User: The target is a nonstructural protein from unclassified Microviridae, possibly just one domain of it.

Target sequence: MKIFTVHDSKAEAYLPPFYMKTKGEALRAFETTVKDTNSQFNKYPHDYTLVELGNFDENSAAIVTHQAPLILANASEYIH

Starting nanobody, numbered sequentially: QVQLVESGGGLVQAGGSLRLSCAASGFALSKVVTHWYRQAPGKEREWVAAILRRSGTKHYADSVKGRFTISRDNAKNTVYLQMNSLKPEDTAVYYCNVLDLEDDDEDKEYWGQGTQVTVSS

All structures and binding outcomes here are computational estimates, and none has been measured.

Binder L52 in CDR2 rests against target I71, A73, N74 and E77. Is L52->E predicted to give the target a stronger partner?

Advisor: No, a weaker one, with no reliable pose. Glutamate probably suffers from sitting on a partly nonpolar patch beside the target's negative E77.

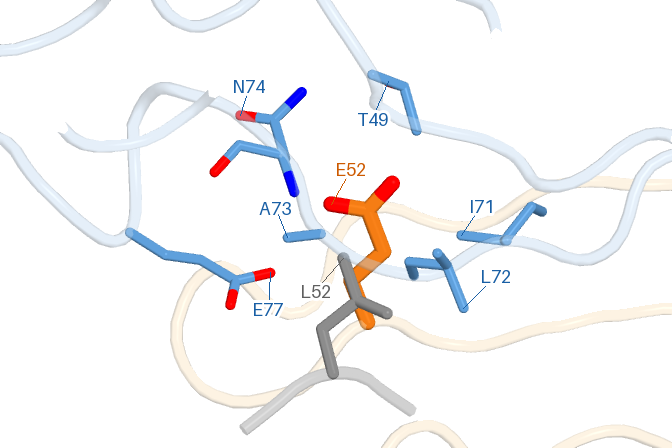
Binder L52->E near target I71, A73, N74 and E77, with the old side chain gray, the new one orange and target residues blue. The close-ups each come from a single predicted structure, whose polar contacts are dashed; some don't hold up in repeat predictions, and the text doesn't count them.

User: Binder L99 in CDR3 contacts target K23 and L70. Is binding lost with L99->I?

Advisor: No, it's predicted to be preserved. Isoleucine reaches the same two residues, so this spot seems to accept either branching pattern. The starting design remains the incumbent.

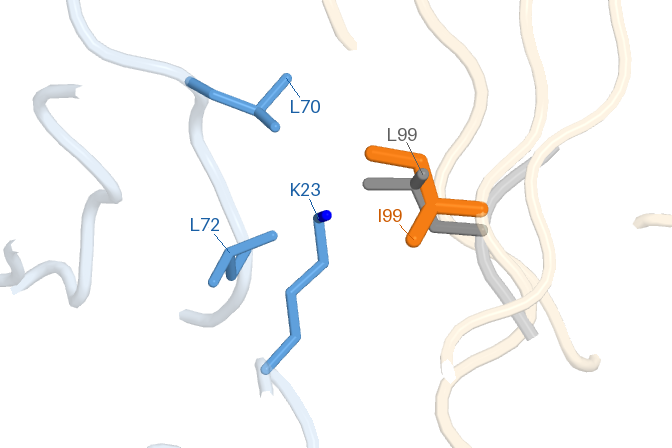
Binder L99->I beside target K23, L70 and L72.

User: Good or bad for binding: L52->R, S55->R and D104->E together? Binder L52 and S55 both touch target E77, while D104 in CDR3 forms a salt bridge with target R28 and a backbone hydrogen bond to T22.

Advisor: Bad, by prediction, and the placement becomes uncertain. Arginine could pair with target E77, but two long, charged side chains may crowd CDR2. No single change can be blamed.

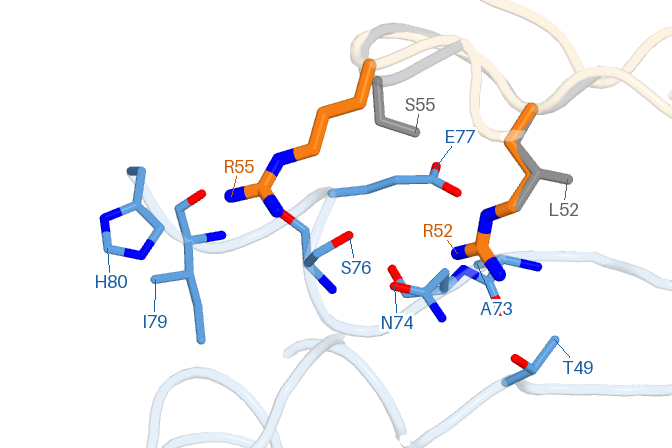
Binder L52->R and S55->R, laid onto the earlier pose, near target A73, N74, S76 and E77.

User: Can I order D104->I without worrying about losing binding? It removes that salt bridge to target R28.

Advisor: Yes, predicted binding improves, and this mutant becomes the incumbent. Isoleucine keeps the backbone bond to target T22 and lies against G24, E25 and R28. Covering the start of this helix seems worth more than an exposed charge pair, and dropping a negative charge near E25 may also help.

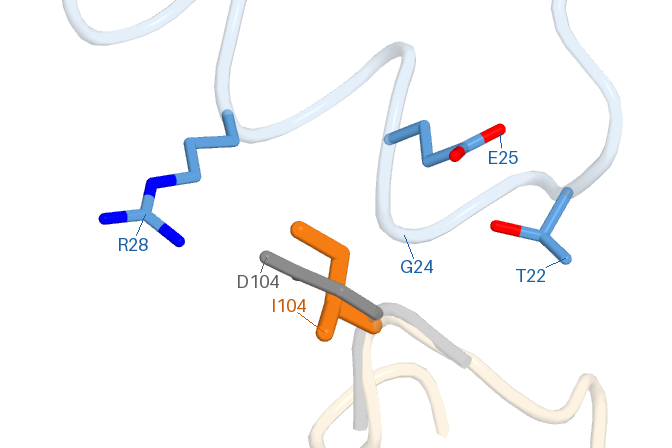
Binder D104->I with target T22, G24, E25 and R28.

User: Binder D103 in CDR3 only grazes target G24. Would D103->S be expected to make a stronger partner than the incumbent?

Advisor: No, an equivalent one, so it isn't kept. Serine brushes target T22 and G24, and binder D107 gains packing against target K2. The charge at this peripheral position appears dispensable.

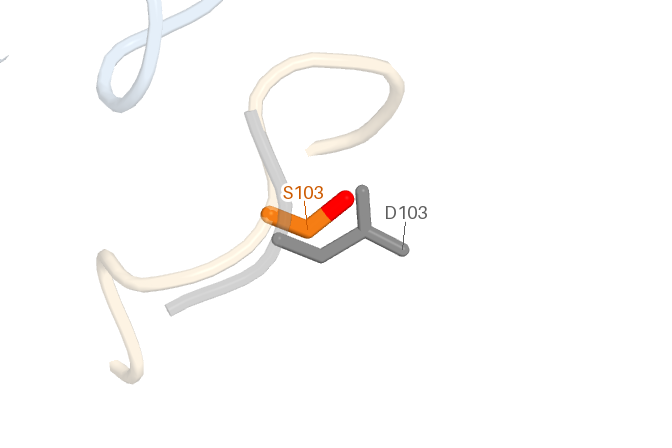
Binder D103->S, with no target residue close enough to draw.

User: Is binding lost with L52->P plus D105->L? Binder L52 covers the patch around target I71, and D105 in CDR3 just skims T22.

Advisor: Yes, predicted binding declines sharply, leaving no dependable pose. Proline may both shrink the contact and distort CDR2, though the second change could contribute.

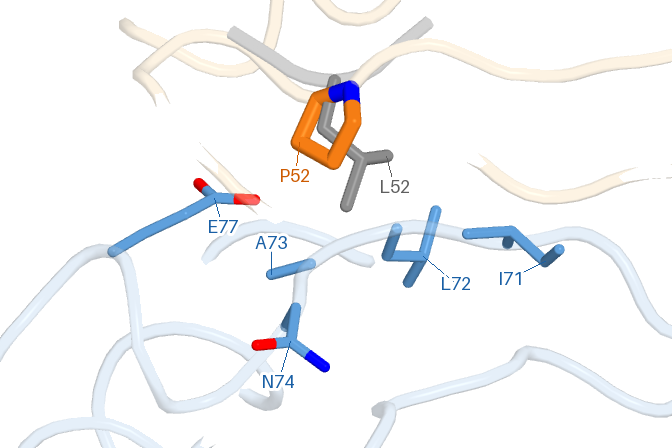
Binder L52->P near target I71, A73, N74 and E77.

User: Good or bad for binding: D103->G, at the binder position that grazes target G24?

Advisor: Bad, in the model. Glycine makes no lasting contact, binder I104 leaves target G24, and binder D107 loses its salt bridge to target K2. Since serine is tolerated, added loop flexibility is a likelier cause than lost charge.

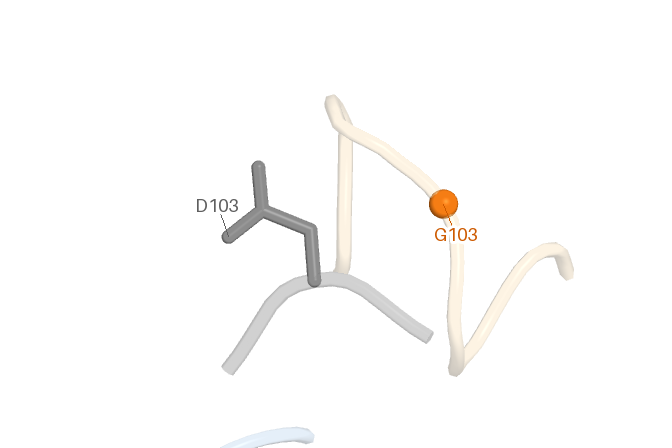
Binder D103->G, with the old binder laid onto the new pose and no target residue close enough to draw.

User: Can I safely order H35->F with I104->Y? Binder H35 in CDR1 touches target L70 and I71 and hydrogen bonds to the I71 backbone. Binder I104 covers target G24, E25 and R28.

Advisor: No, binding is expected to drop steeply, and no convincing complex forms. Phenylalanine cannot make histidine's bond to the target strand, and tyrosine may be too bulky. Either could be responsible.

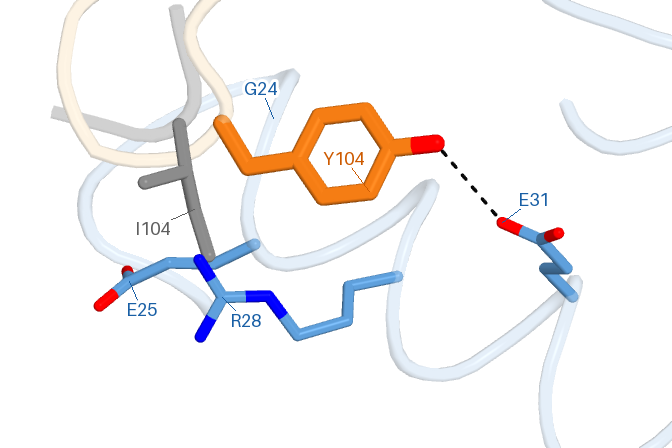
Binder I104->Y near target G24, E25, R28 and E31.

User: Binder L101 in CDR3 nestles among target K23, L27 and L72. Does L101->F make a stronger predicted partner?

Advisor: No, a weaker one. The ring touches the same three residues, but binder framework residue W47 loses contact with target A68. The extra bulk may nudge the whole nanobody out of position.

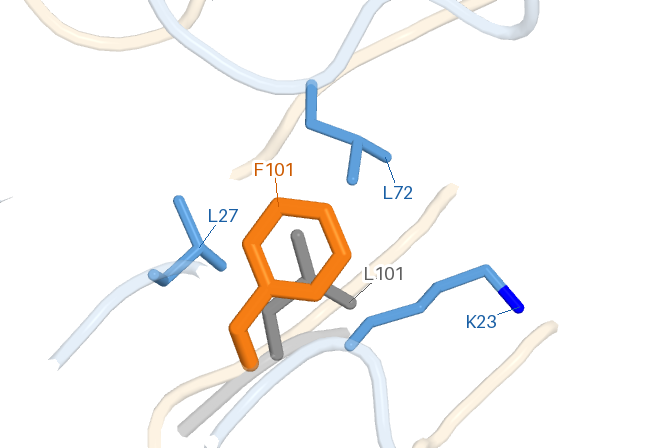
Binder L101->F among target K23, L27 and L72.

User: Is binding lost with L101->R, against those same target residues?

Advisor: Yes, computed binding falls heavily, with no trustworthy pose. Arginine would put a positive charge between two target leucines and next to K23. Together with the phenylalanine result, this suggests the site prefers a medium-sized nonpolar side chain.

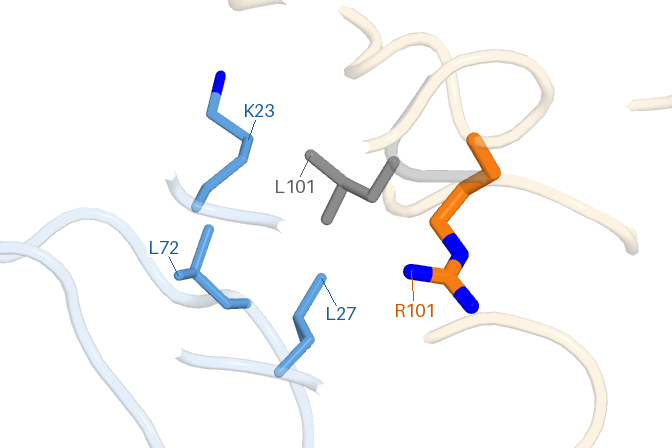
Binder L101->R near target K23, L27 and L72.

User: Good or bad for binding: L52->E, D105->E and D107->N? Binder L52 sits by target I71 and D105 skims T22. D107 in CDR3 forms salt bridges with target K2 and K23, touches T22 and hydrogen bonds to the K23 backbone.

Advisor: Very bad, as modelled, and the pose is unresolved. L52->E is already unfavorable alone. Neutralizing binder D107 would also remove two salt bridges, but its share can't be separated.

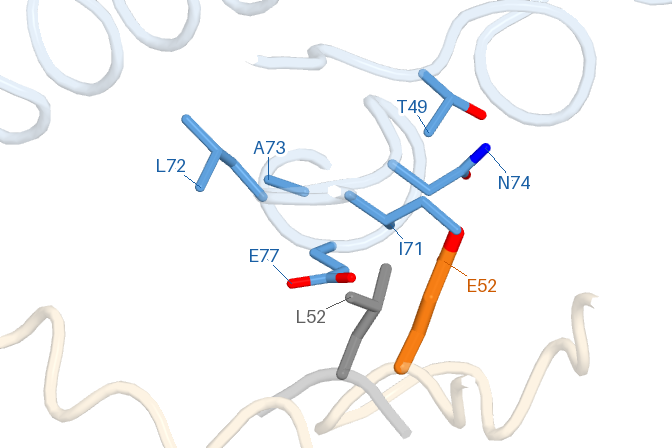
Binder L52->E near target I71, A73, N74 and E77.

User: Can I order S30->R in CDR1 with T57->N and K58->T in CDR2 without risking binding? None of these binder residues holds a steady target contact.

Advisor: Yes, binding should improve according to the prediction, and all three enter the incumbent. Only N57 reaches the target, lightly touching N74 and S76, while binder L101 loses target L72. These contacts do little to explain the gain, and no change can take the credit alone.

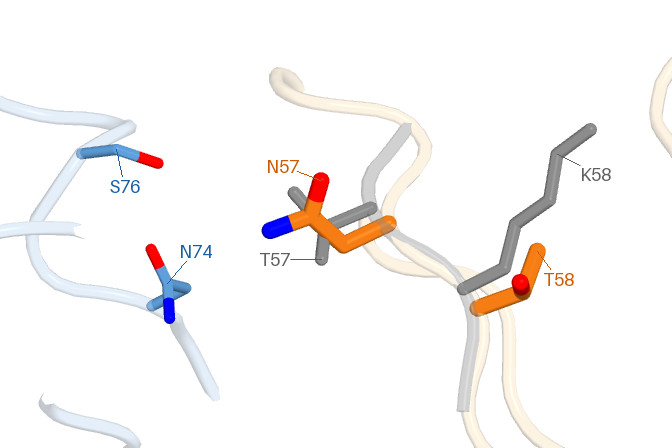
Binder T57->N and K58->T near target N74 and S76.

User: Binder D103 grazes target G24, and I104 lies on G24, E25 and R28. Would D103->L with I104->R give a stronger predicted partner?

Advisor: No, a much weaker one. Binder L103 finds no stable contact, and R104 merely brushes target R28, without the bond to T22. Binder L99 loses target K23, although L101 regains L72. Repulsion between the arginines is plausible, but untested in isolation.

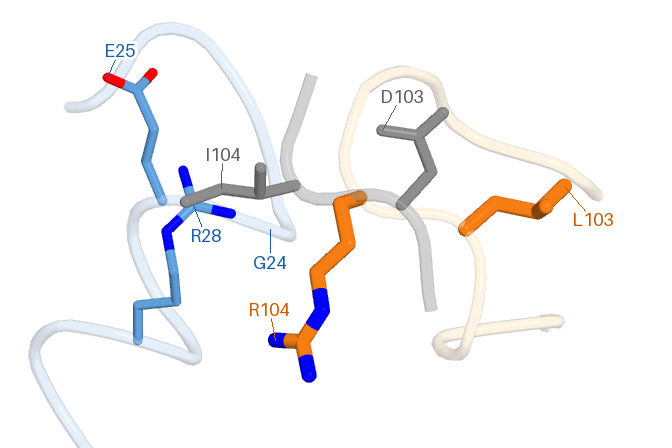
Binder I104->R and D103->L near target G24, E25 and R28.

User: Is binding lost with V33->L and I104->E? Binder V33 in CDR1 touches target L72, and I104 covers the helix around G24.

Advisor: Yes, modelled binding declines. Leucine still meets target L72. Glutamate keeps T22 and G24 and forms a salt bridge with R28, but gives up E25. Binder H35 and L52 lose packing on target I71, and binder E44 leaves target Q67. The salt bridge again seems a poor trade, though the larger leucine could be shifting the fit.

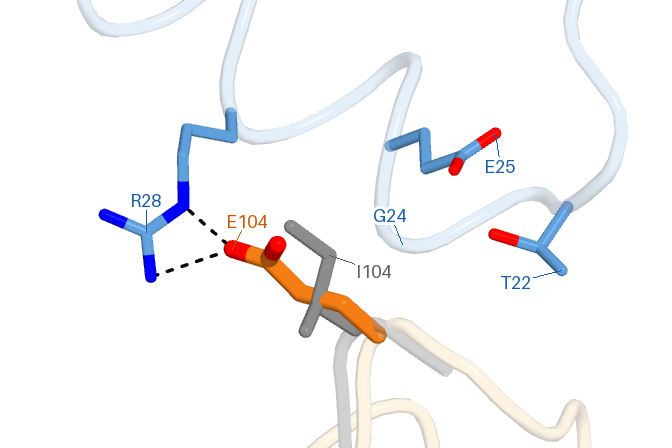
Binder I104->E with target T22, G24, E25 and R28.

User: Good or bad for binding: N57->I, where the binder lightly touches target N74 and S76?

Advisor: Neither, by prediction, so asparagine stays. Isoleucine settles against target N74 while binder L52 loses target I71, perhaps an even exchange.

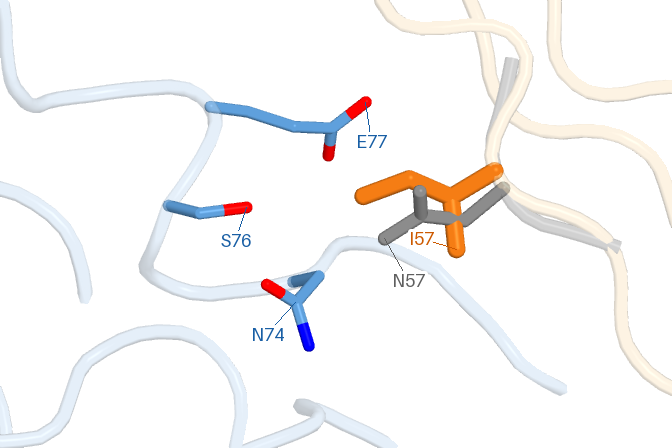
Binder N57->I beside target N74, S76 and E77.

User: Can I order K31->D with D103->S without worrying about binding? Binder K31 in CDR1 has no consistent target contact, and D103 grazes target G24.

Advisor: Yes, predicted binding improves, making this the incumbent. Binder D31 stays off the target, and S103 brushes T22 and G24. Binder L101 recovers target L72, and D107 gains packing on target K2. D103->S alone is neutral on an earlier incumbent, so K31->D or the combination may matter, possibly through loop shape.

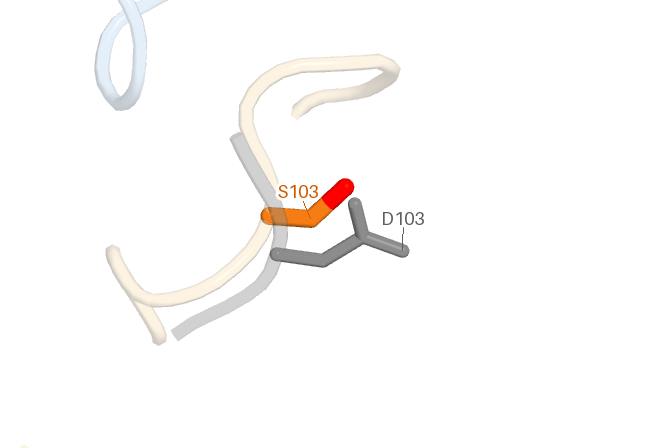
Binder D103->S, with no target residue near enough to show.

User: Binder H35 touches target L70 and I71 and bonds to the I71 backbone. Is H35->L expected to make a stronger partner?

Advisor: No, a far weaker one, without a credible pose. Leucine suits the nonpolar neighbors but, like phenylalanine, cannot supply the hydrogen bond. That bond probably helps anchor the nanobody on the strand.

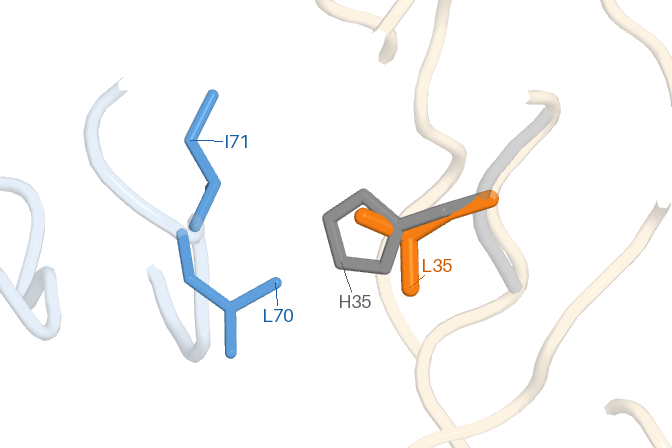
Binder H35->L, laid onto the earlier pose, beside target L70 and I71.

User: Is binding lost with D105->E, where the binder skims target T22?

Advisor: No, it's predicted to hold, and the incumbent stands. Glutamate keeps the charge and the faint touch, although binder L52 loses target E77. Side-chain length seems unimportant at this edge.

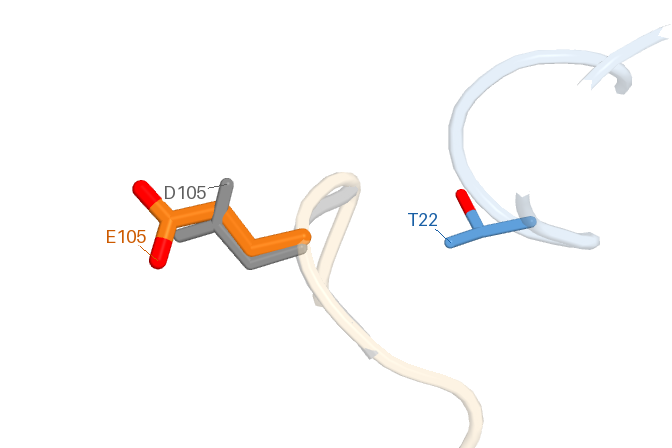
Binder D105->E near target T22.

User: Good or bad for binding: H59->M, L99->Y and D105->L? Binder H59 in CDR2 contacts target I71, L99 meets K23 and L70, and D105 skims T22.

Advisor: Very bad, in the prediction, with no well-defined complex. Tyrosine may overfill a site that accepts leucine or isoleucine, but the other two changes could share the blame.

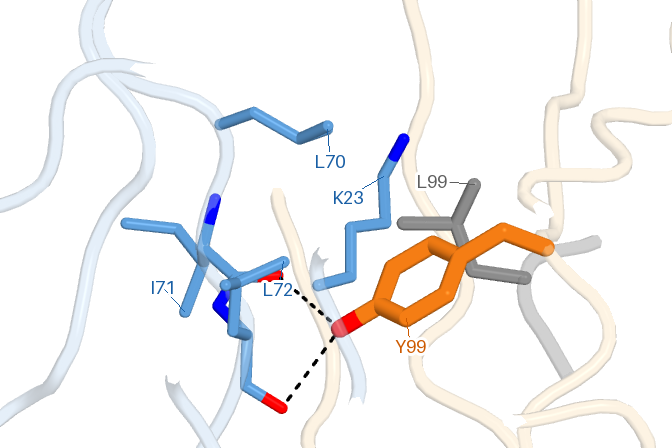
Binder L99->Y near target K23, L70, I71 and L72.

User: Which design comes out best, and what does this target want?

Advisor: The best carries S30->R, K31->D, T57->N, K58->T, D103->S and D104->I. Its predicted binding is far better than the start's, with moderate confidence in the interface.

Final sequence: QVQLVESGGGLVQAGGSLRLSCAASGFALRDVVTHWYRQAPGKEREWVAAILRRSGNTHYADSVKGRFTISRDNAKNTVYLQMNSLKPEDTAVYYCNVLDLESIDEDKEYWGQGTQVTVSS

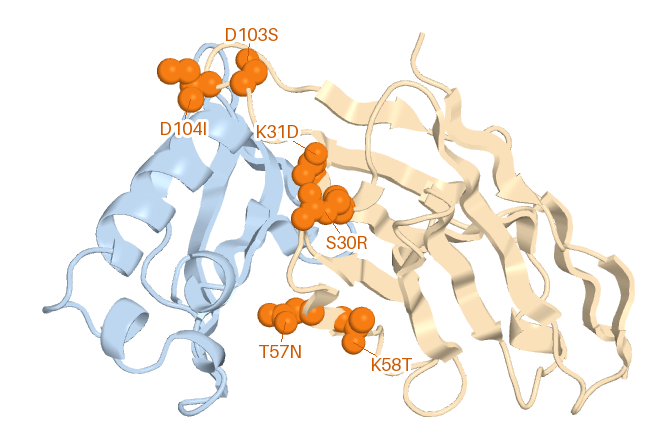
The whole final complex, with the target pale blue, the binder pale orange and side chains that differ from the start as orange spheres.

The predictions favor nonpolar cover over the target's L70 to A73 strand and the helix beginning at K23. Binder V33, W47, L52 and H59 line the strand, with H35 supplying a hydrogen bond to its backbone. Medium-sized aliphatic residues suit the binder's CDR3: leucine or isoleucine at 99, leucine at 101, and isoleucine at 104 over target G24 and E25.

Polar contacts surround this core. Binder D107 pairs with target K2 and K23, R53 with E77 and Y78, and N57 hydrogen bonds to N74 and S76, though none is shown to be essential.

The predictions argue against charge at binder 52 or 101, an aromatic ring at 101, glycine at 103 and a nonpolar replacement for H35. At 104, they favor isoleucine over an acidic residue, even one that forms a salt bridge.